Student: The target is a STAS domain-containing protein from a Planctomycetales bacterium.

Target sequence: MKRRNVLDIDLLDDAIFVTPKQNIGSLMDLELRDACAELNKVVDDNQVRYAIVDLAHLNYFGSSVLDWMISLWKHVKLQNGGLALCNVSPVGMEILQTSNLDSRWTIAGTRAEALAKLRENEPADSE

Starting binder: SLDAEVERFLRFADRKIKDDPDAQEYAAPYRERLKEAMRSGASARRKKKPLEAYIRGFYKYRLEN

Predicted structure:
Amino acid sequence: MKRRNVLDIDLLDDAIFVTPKQNIGSLMDLELRDACAELNKVVDDNQVRYAIVDLAHLNYFGSSVLDWMISLWKHVKLQNGGLALCNVSPVGMEILQTSNLDSRWTIAGTRAEALAKLRENEPADSE
Amino acid sequence: SLDAEVERFLRFADRKIKDDPDAQEYAAPYRERLKEAMRSGASARRKKKPLEAYIRGFYKYRLEN
Repeated sequence: MKRRNVLDIDLLDDAIFVTPKQNIGSLMDLELRDACAELNKVVDDNQVRYAIVDLAHLNYFGSSVLDWMISLWKHVKLQNGGLALCNVSPVGMEILQTSNLDSRWTIAGTRAEALAKLRENEPADSE
Repeated sequence: SLDAEVERFLRFADRKIKDDPDAQEYAAPYRERLKEAMRSGASARRKKKPLEAYIRGFYKYRLEN
């Protein structure tokens, strides 16, 4: 089956950097669901705790992309991790504020800053 | 336009909850308030609040379930 590449994925230690491409907005729900399932398998197989969604290529994003990010967030939360966003456009910030998701997720200017903020929120183990 | 945004969100939300009766029950009061604002010919300002309420309620339910 021919698969369209709508997500760039970069794995680094316990973090994954996910960059949606501009063509993600044209996907049917099934294609986005399949891309999500593949990403979740990478998360599981590599024991990823932190997902950083880099929105540099999306000035605007619709309800399906928001729903996908919620699915990813739920998945990493099951691994005792978290999700952060970076490179959010002014229009993107308005979308997050309208949906009240800006209060739920860490938002930072860069990938490195996003990851650092997620690590600061991690409670220290007894060891 | 705002009317186009409303119709787009209604289609999206209806599609996502199609097979989920609990989500449908949760959404019903938000959905009806928004549809009533559309039917009443309310100004864009008066339609925006019901739309935002449904969007926020929809994603709140999605986060919690």

Tutor: All structures and binding changes here are computational predictions, not observations.

Student: Rate the binder swap p.Glu52Thr as positive, negative, or null for affinity.

Tutor: Positive, most likely. Glutamate and threonine both only graze the target's Thr98 from the binder's third helix, so local contacts don't explain the gain. Elsewhere, binder Phe12 picks up contact with target Asp67. This mutant becomes the reference, the design that subsequent swaps build on and are compared with.

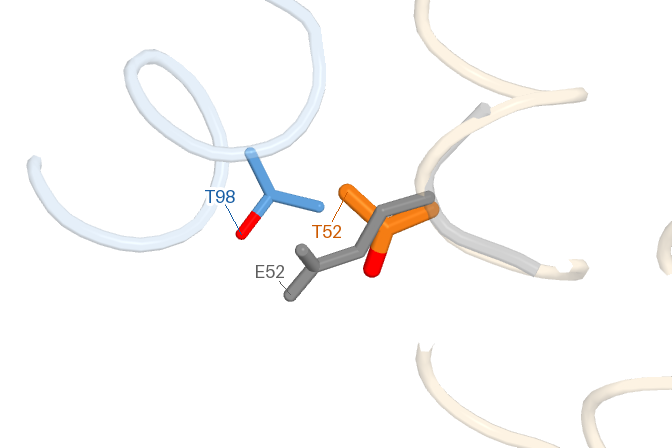
Close-up of p.Glu52Thr by target Thr98, with the old side chain gray, the new one orange and target residues blue. Throughout, dashed lines are the polar contacts of just the one model drawn; some don't hold up in repeat predictions, and the text doesn't count them.

Student: True or false: compared with the reference, p.Leu63Met changes binding very little.

Tutor: False; predicted binding improves. Binder Leu63, in the third helix, rests against the target's Ile70, Trp73, Leu101 and Arg104. Methionine keeps them and reaches Trp105, probably because its longer, flexible chain follows this largely hydrophobic surface better. Met63 joins Thr52 in the reference.

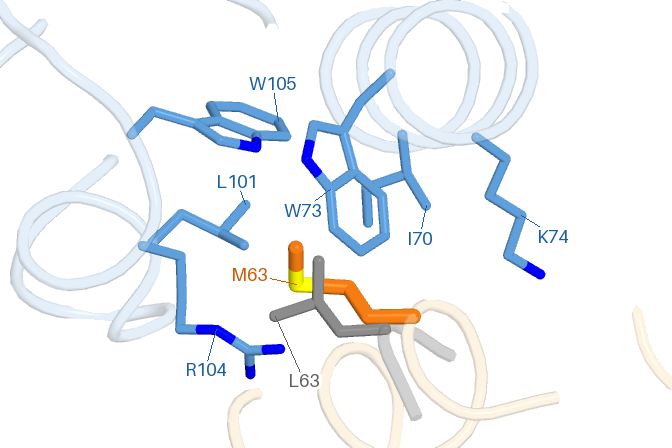
p.Leu63Met with target Ile70, Trp73, Leu101, Arg104 and Trp105.

Student: Tell me plainly whether p.Phe58Met helps or harms binding.

Tutor: It harms predicted binding badly. Binder Phe58 has no lasting target contact, yet the mutant finds no reliable docking position. Perhaps the ring supports the binder's own fold.

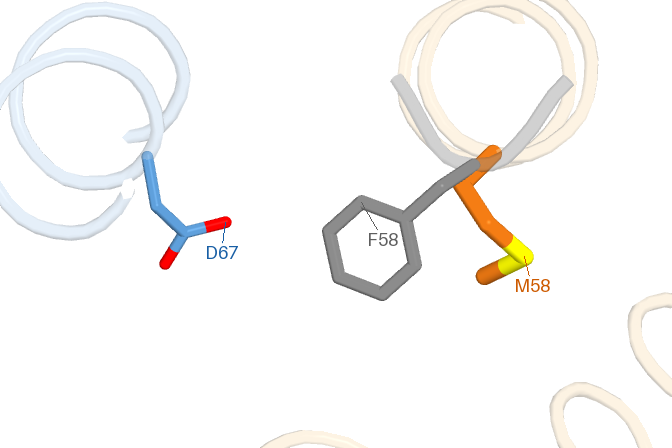
p.Phe58Met overlaid on the earlier pose, with target Asp67.

Student: Would the p.Ile55Phe mutant be a stronger or a weaker candidate?

Tutor: Much weaker, the model suggests. Binder Ile55 touches target Ser99, and phenylalanine adds Leu66 and Thr98. Binder Tyr59 gains packing with target Ser63, but binder Arg15 loses its packing with target Asp29. The bulky ring may shift how the binder sits, despite the added contact.

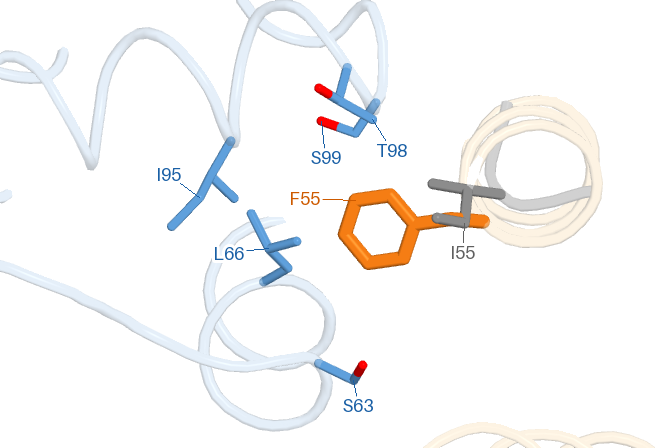
p.Ile55Phe with target Leu66, Thr98 and Ser99.

Student: Is p.Arg62Gln positive, negative, or null for affinity?

Tutor: Negative, by prediction. Binder Arg62 forms a salt bridge with the target's Asp67, lies against Ile70 and hydrogen-bonds to Ser71. Shorter, neutral glutamine keeps only a backbone hydrogen bond to target Lys74. Those losses apparently outweigh removing a positive charge from beside that lysine.

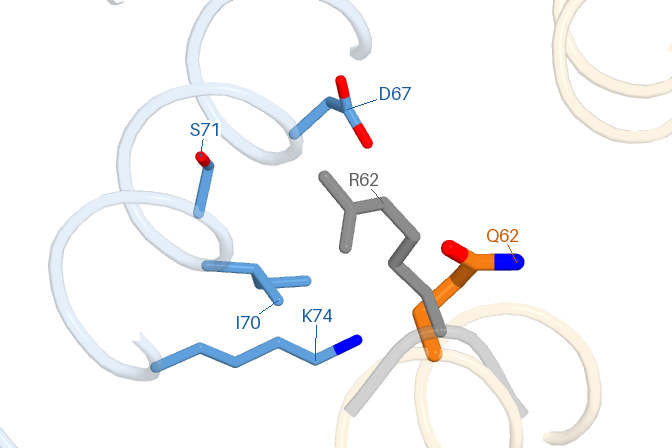
p.Arg62Gln with target Asp67, Ile70, Ser71 and Lys74.

Student: True or false: p.Tyr59Phe makes little difference to binding.

Tutor: False; modelled binding improves. Binder Tyr59 hydrogen-bonds to the backbone of target Ser63 and contacts Leu66, Ile70 and Ser99. Phenylalanine gives up that bond but nestles against all these residues, plus Asp67. The ring seems to be what matters, and the hydroxyl may cost more to bury than it repays. The reference now includes Phe59.

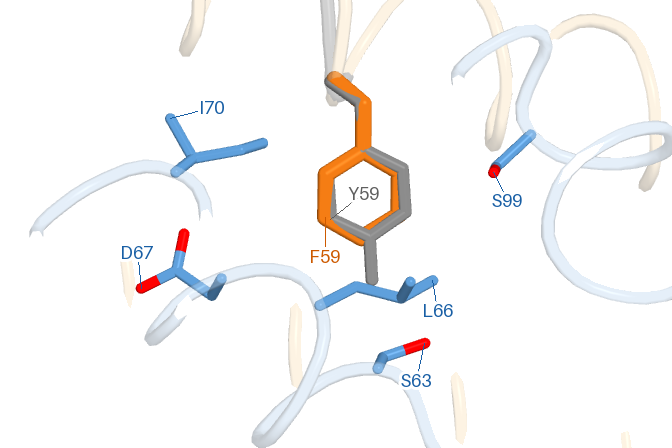
p.Tyr59Phe with target Ser63, Leu66, Asp67, Ile70 and Ser99.

Student: Does p.Lys60Phe help or harm?

Tutor: It harms, severely, in the prediction. Binder Lys60 holds no steady contact with the target, but with phenylalanine the complex has no dependable arrangement. The contacts don't explain why.

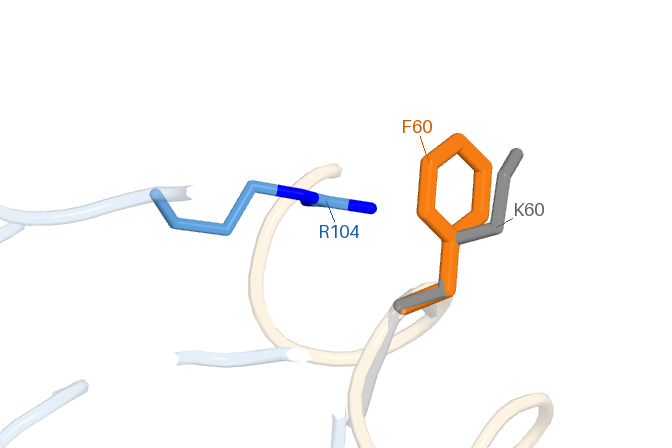
p.Lys60Phe overlaid on the earlier pose, with target Arg104.

Student: Would p.Met63Phe make a stronger or a weaker candidate?

Tutor: Far weaker, the model says. Binder Met63 spans the target patch from Ile70 to Trp105, whereas the mutant has no convincing placement. Since leucine is tolerated and methionine preferred, the site probably accepts aliphatic chains more readily than a broad, rigid ring.

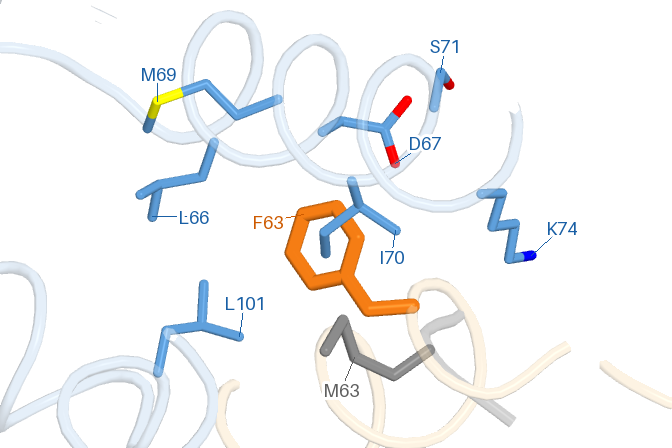
p.Met63Phe overlaid on the earlier pose, with target Leu66, Ile70, Lys74 and Leu101.

Student: How would you rate p.Phe59Ile for affinity?

Tutor: Strongly negative, most likely. Isoleucine at binder position 59 keeps the target's Ile70 and gains Leu101, but loses Ser63, Leu66, Asp67 and Ser99. Tyrosine and phenylalanine both cover more of this surface, suggesting that an aromatic ring's breadth matters beyond hydrophobicity alone.

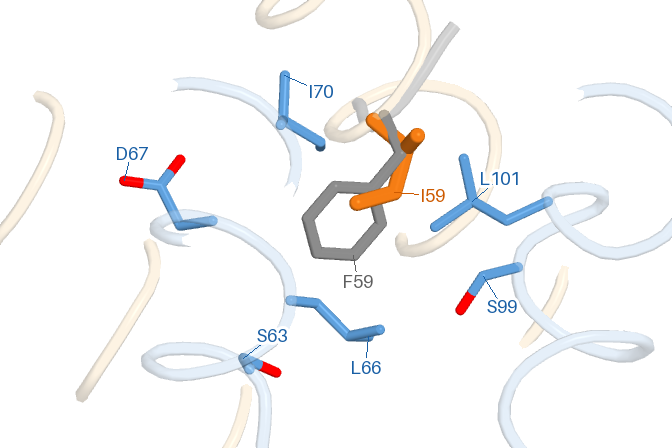
p.Phe59Ile with target Ser63, Leu66, Asp67, Ile70, Ser99 and Leu101.

Student: True or false: p.Lys60Pro leaves binding about the same.

Tutor: False; predicted binding deteriorates sharply. There is no stable lysine contact to lose, yet the mutant cannot be placed with confidence. Proline may disrupt the binder's third helix. As phenylalanine also fares poorly, a polar, helix-friendly residue may suit this position.

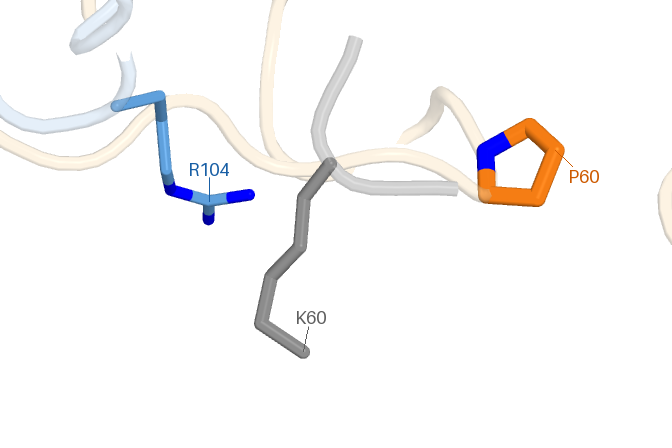
p.Lys60Pro overlaid on the earlier pose, with target Arg104.

Student: Plainly, does p.Phe12Gln help or harm?

Tutor: It is predicted to do great harm. Phe12, in the binder's first helix, lies across the target's Ser63, Ser64 and Asp67, and with glutamine no trustworthy complex emerges. Even this polar surface seems to favor a flat ring over a flexible amide.

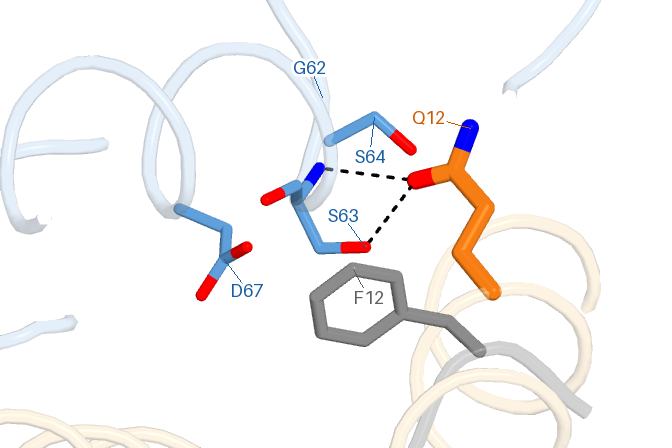
p.Phe12Gln with target Ser63, Ser64 and Asp67.

Student: Is p.Arg56Leu a stronger or a weaker candidate?

Tutor: Much weaker, as modelled. From the third helix, binder Arg56 hydrogen-bonds to the backbone of the target's Gln97 and Thr98 and leans on Ser99 and Asn100. The mutant's docking is uncertain, plausibly because leucine's side chain cannot donate those bonds.

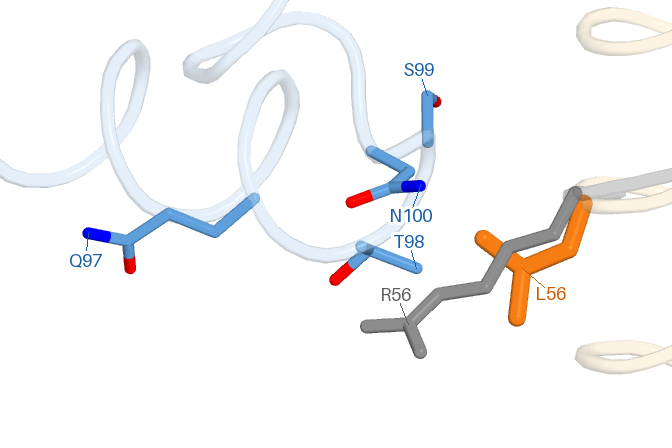
p.Arg56Leu with target Gln97, Thr98, Ser99 and Asn100.

Student: Rate p.Phe9Met: positive, negative, or null?

Tutor: Very negative, most likely. Phe9, in the binder's first helix, only brushes target Ser63, while methionine settles against Ile95 and Thr98. Meanwhile binder Lys16 loses its salt bridge to target Asp67, binder Ile55 leaves target Ser99, and binder Phe59 leaves target Ser63. The new contacts may pull the interface out of alignment.

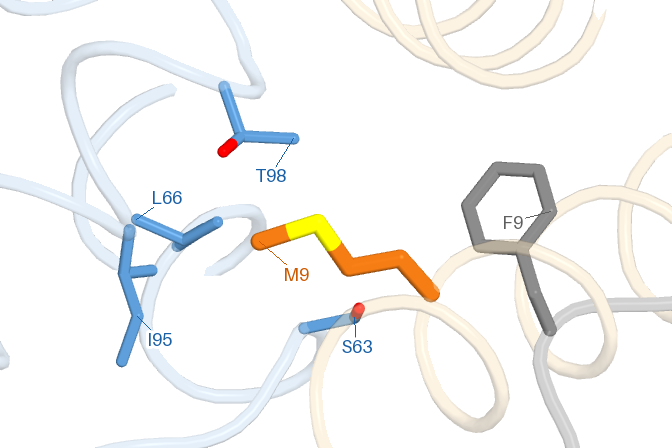
p.Phe9Met with target Ser63, Ile95 and Thr98.

Student: True or false: p.Lys16Glu hardly changes binding.

Tutor: False; computed binding falls steeply. Lys16, in the binder's first helix, pairs with target Asp67, and the mutant has no credible bound arrangement. Reversing the charge presumably turns attraction into repulsion.

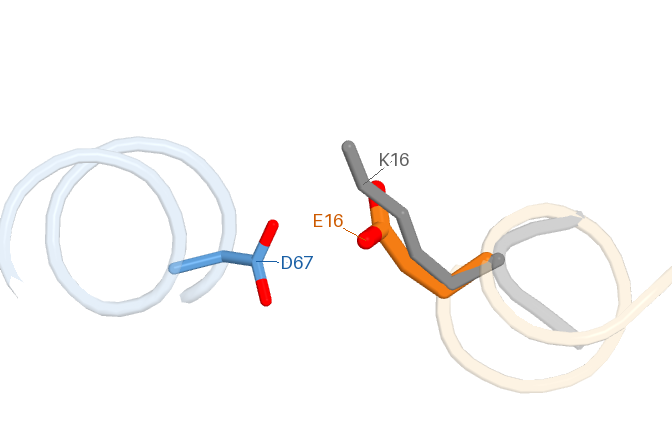
p.Lys16Glu overlaid on the earlier pose, with target Asp67.

Student: Tell me whether p.Arg56Val helps or harms.

Tutor: It harms predicted binding greatly. Valine loses arginine's hydrogen bonds and only skims the target's Thr98 and Asn100. Binder Phe9 gains contact with target Ser63, but binder Phe59 loses target Ser99. Like leucine, valine seems to lack the necessary reach and donors.

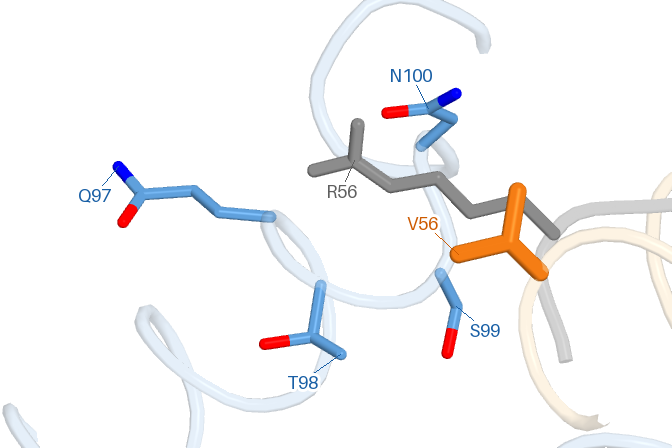
p.Arg56Val with target Gln97, Thr98, Ser99 and Asn100.

Student: Would p.Arg56His be stronger or weaker?

Tutor: Far weaker, the prediction says. Histidine touches and hydrogen-bonds to target Asn100, and binder Ile55 gains contact with target Thr98, but arginine's bonds to the Gln97 and Thr98 backbone are gone. Polarity alone seems insufficient without arginine's length and positively charged tip.

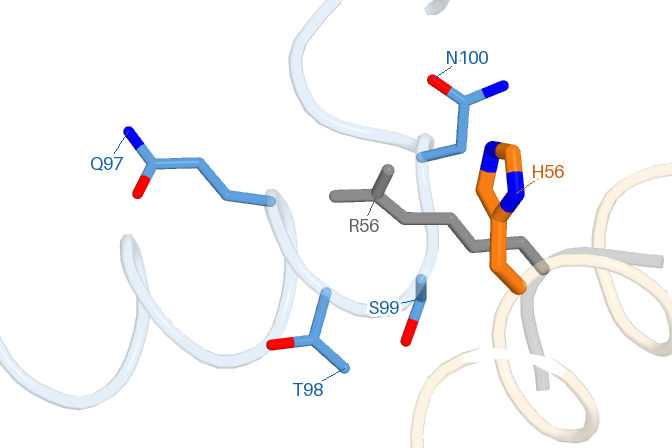
p.Arg56His with target Gln97, Thr98, Ser99 and Asn100.

Student: Which design comes out best overall?

Tutor: The one carrying p.Glu52Thr, p.Leu63Met and p.Tyr59Phe. It is predicted to bind far better than the start, with a confidently modelled interface.

Final binder: SLDAEVERFLRFADRKIKDDPDAQEYAAPYRERLKEAMRSGASARRKKKPLTAYIRGFFKYRMEN

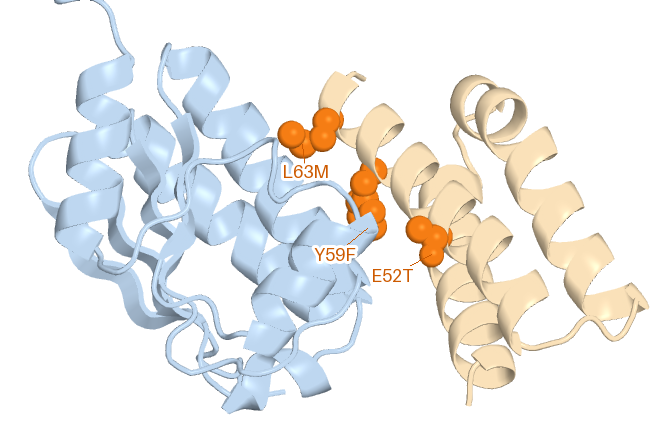
The final complex, with the target pale blue, the binder pale orange and the changed side chains as orange spheres.

Student: What does this target want from a binder?

Tutor: The predictions favor a nonpolar center on the binder's third helix: Phe59 over the target's Leu66 and Ile70, flexible Met63 reaching Trp73 and Trp105, and compact Ile55 at Ser99. From the first helix, they favor the ring of Phe12 across target Ser63 and Ser64.

Around these, they favor long, positive binder side chains: Arg56 for the target backbone at Gln97 and Thr98, Lys16 and Arg62 for target Asp67, and Arg15, never swapped here, for target Asp29. Threonine is preferred to glutamate at binder position 52.

They disfavor phenylalanine at binder positions 55 and 63, losing the ring at 12 or 59, shorter side chains at 56 or 62, and negative charge at 16. They also favor keeping the binder's Phe9, Phe58 and Lys60, where every swap tried is costly although these residues make little or no contact with the target.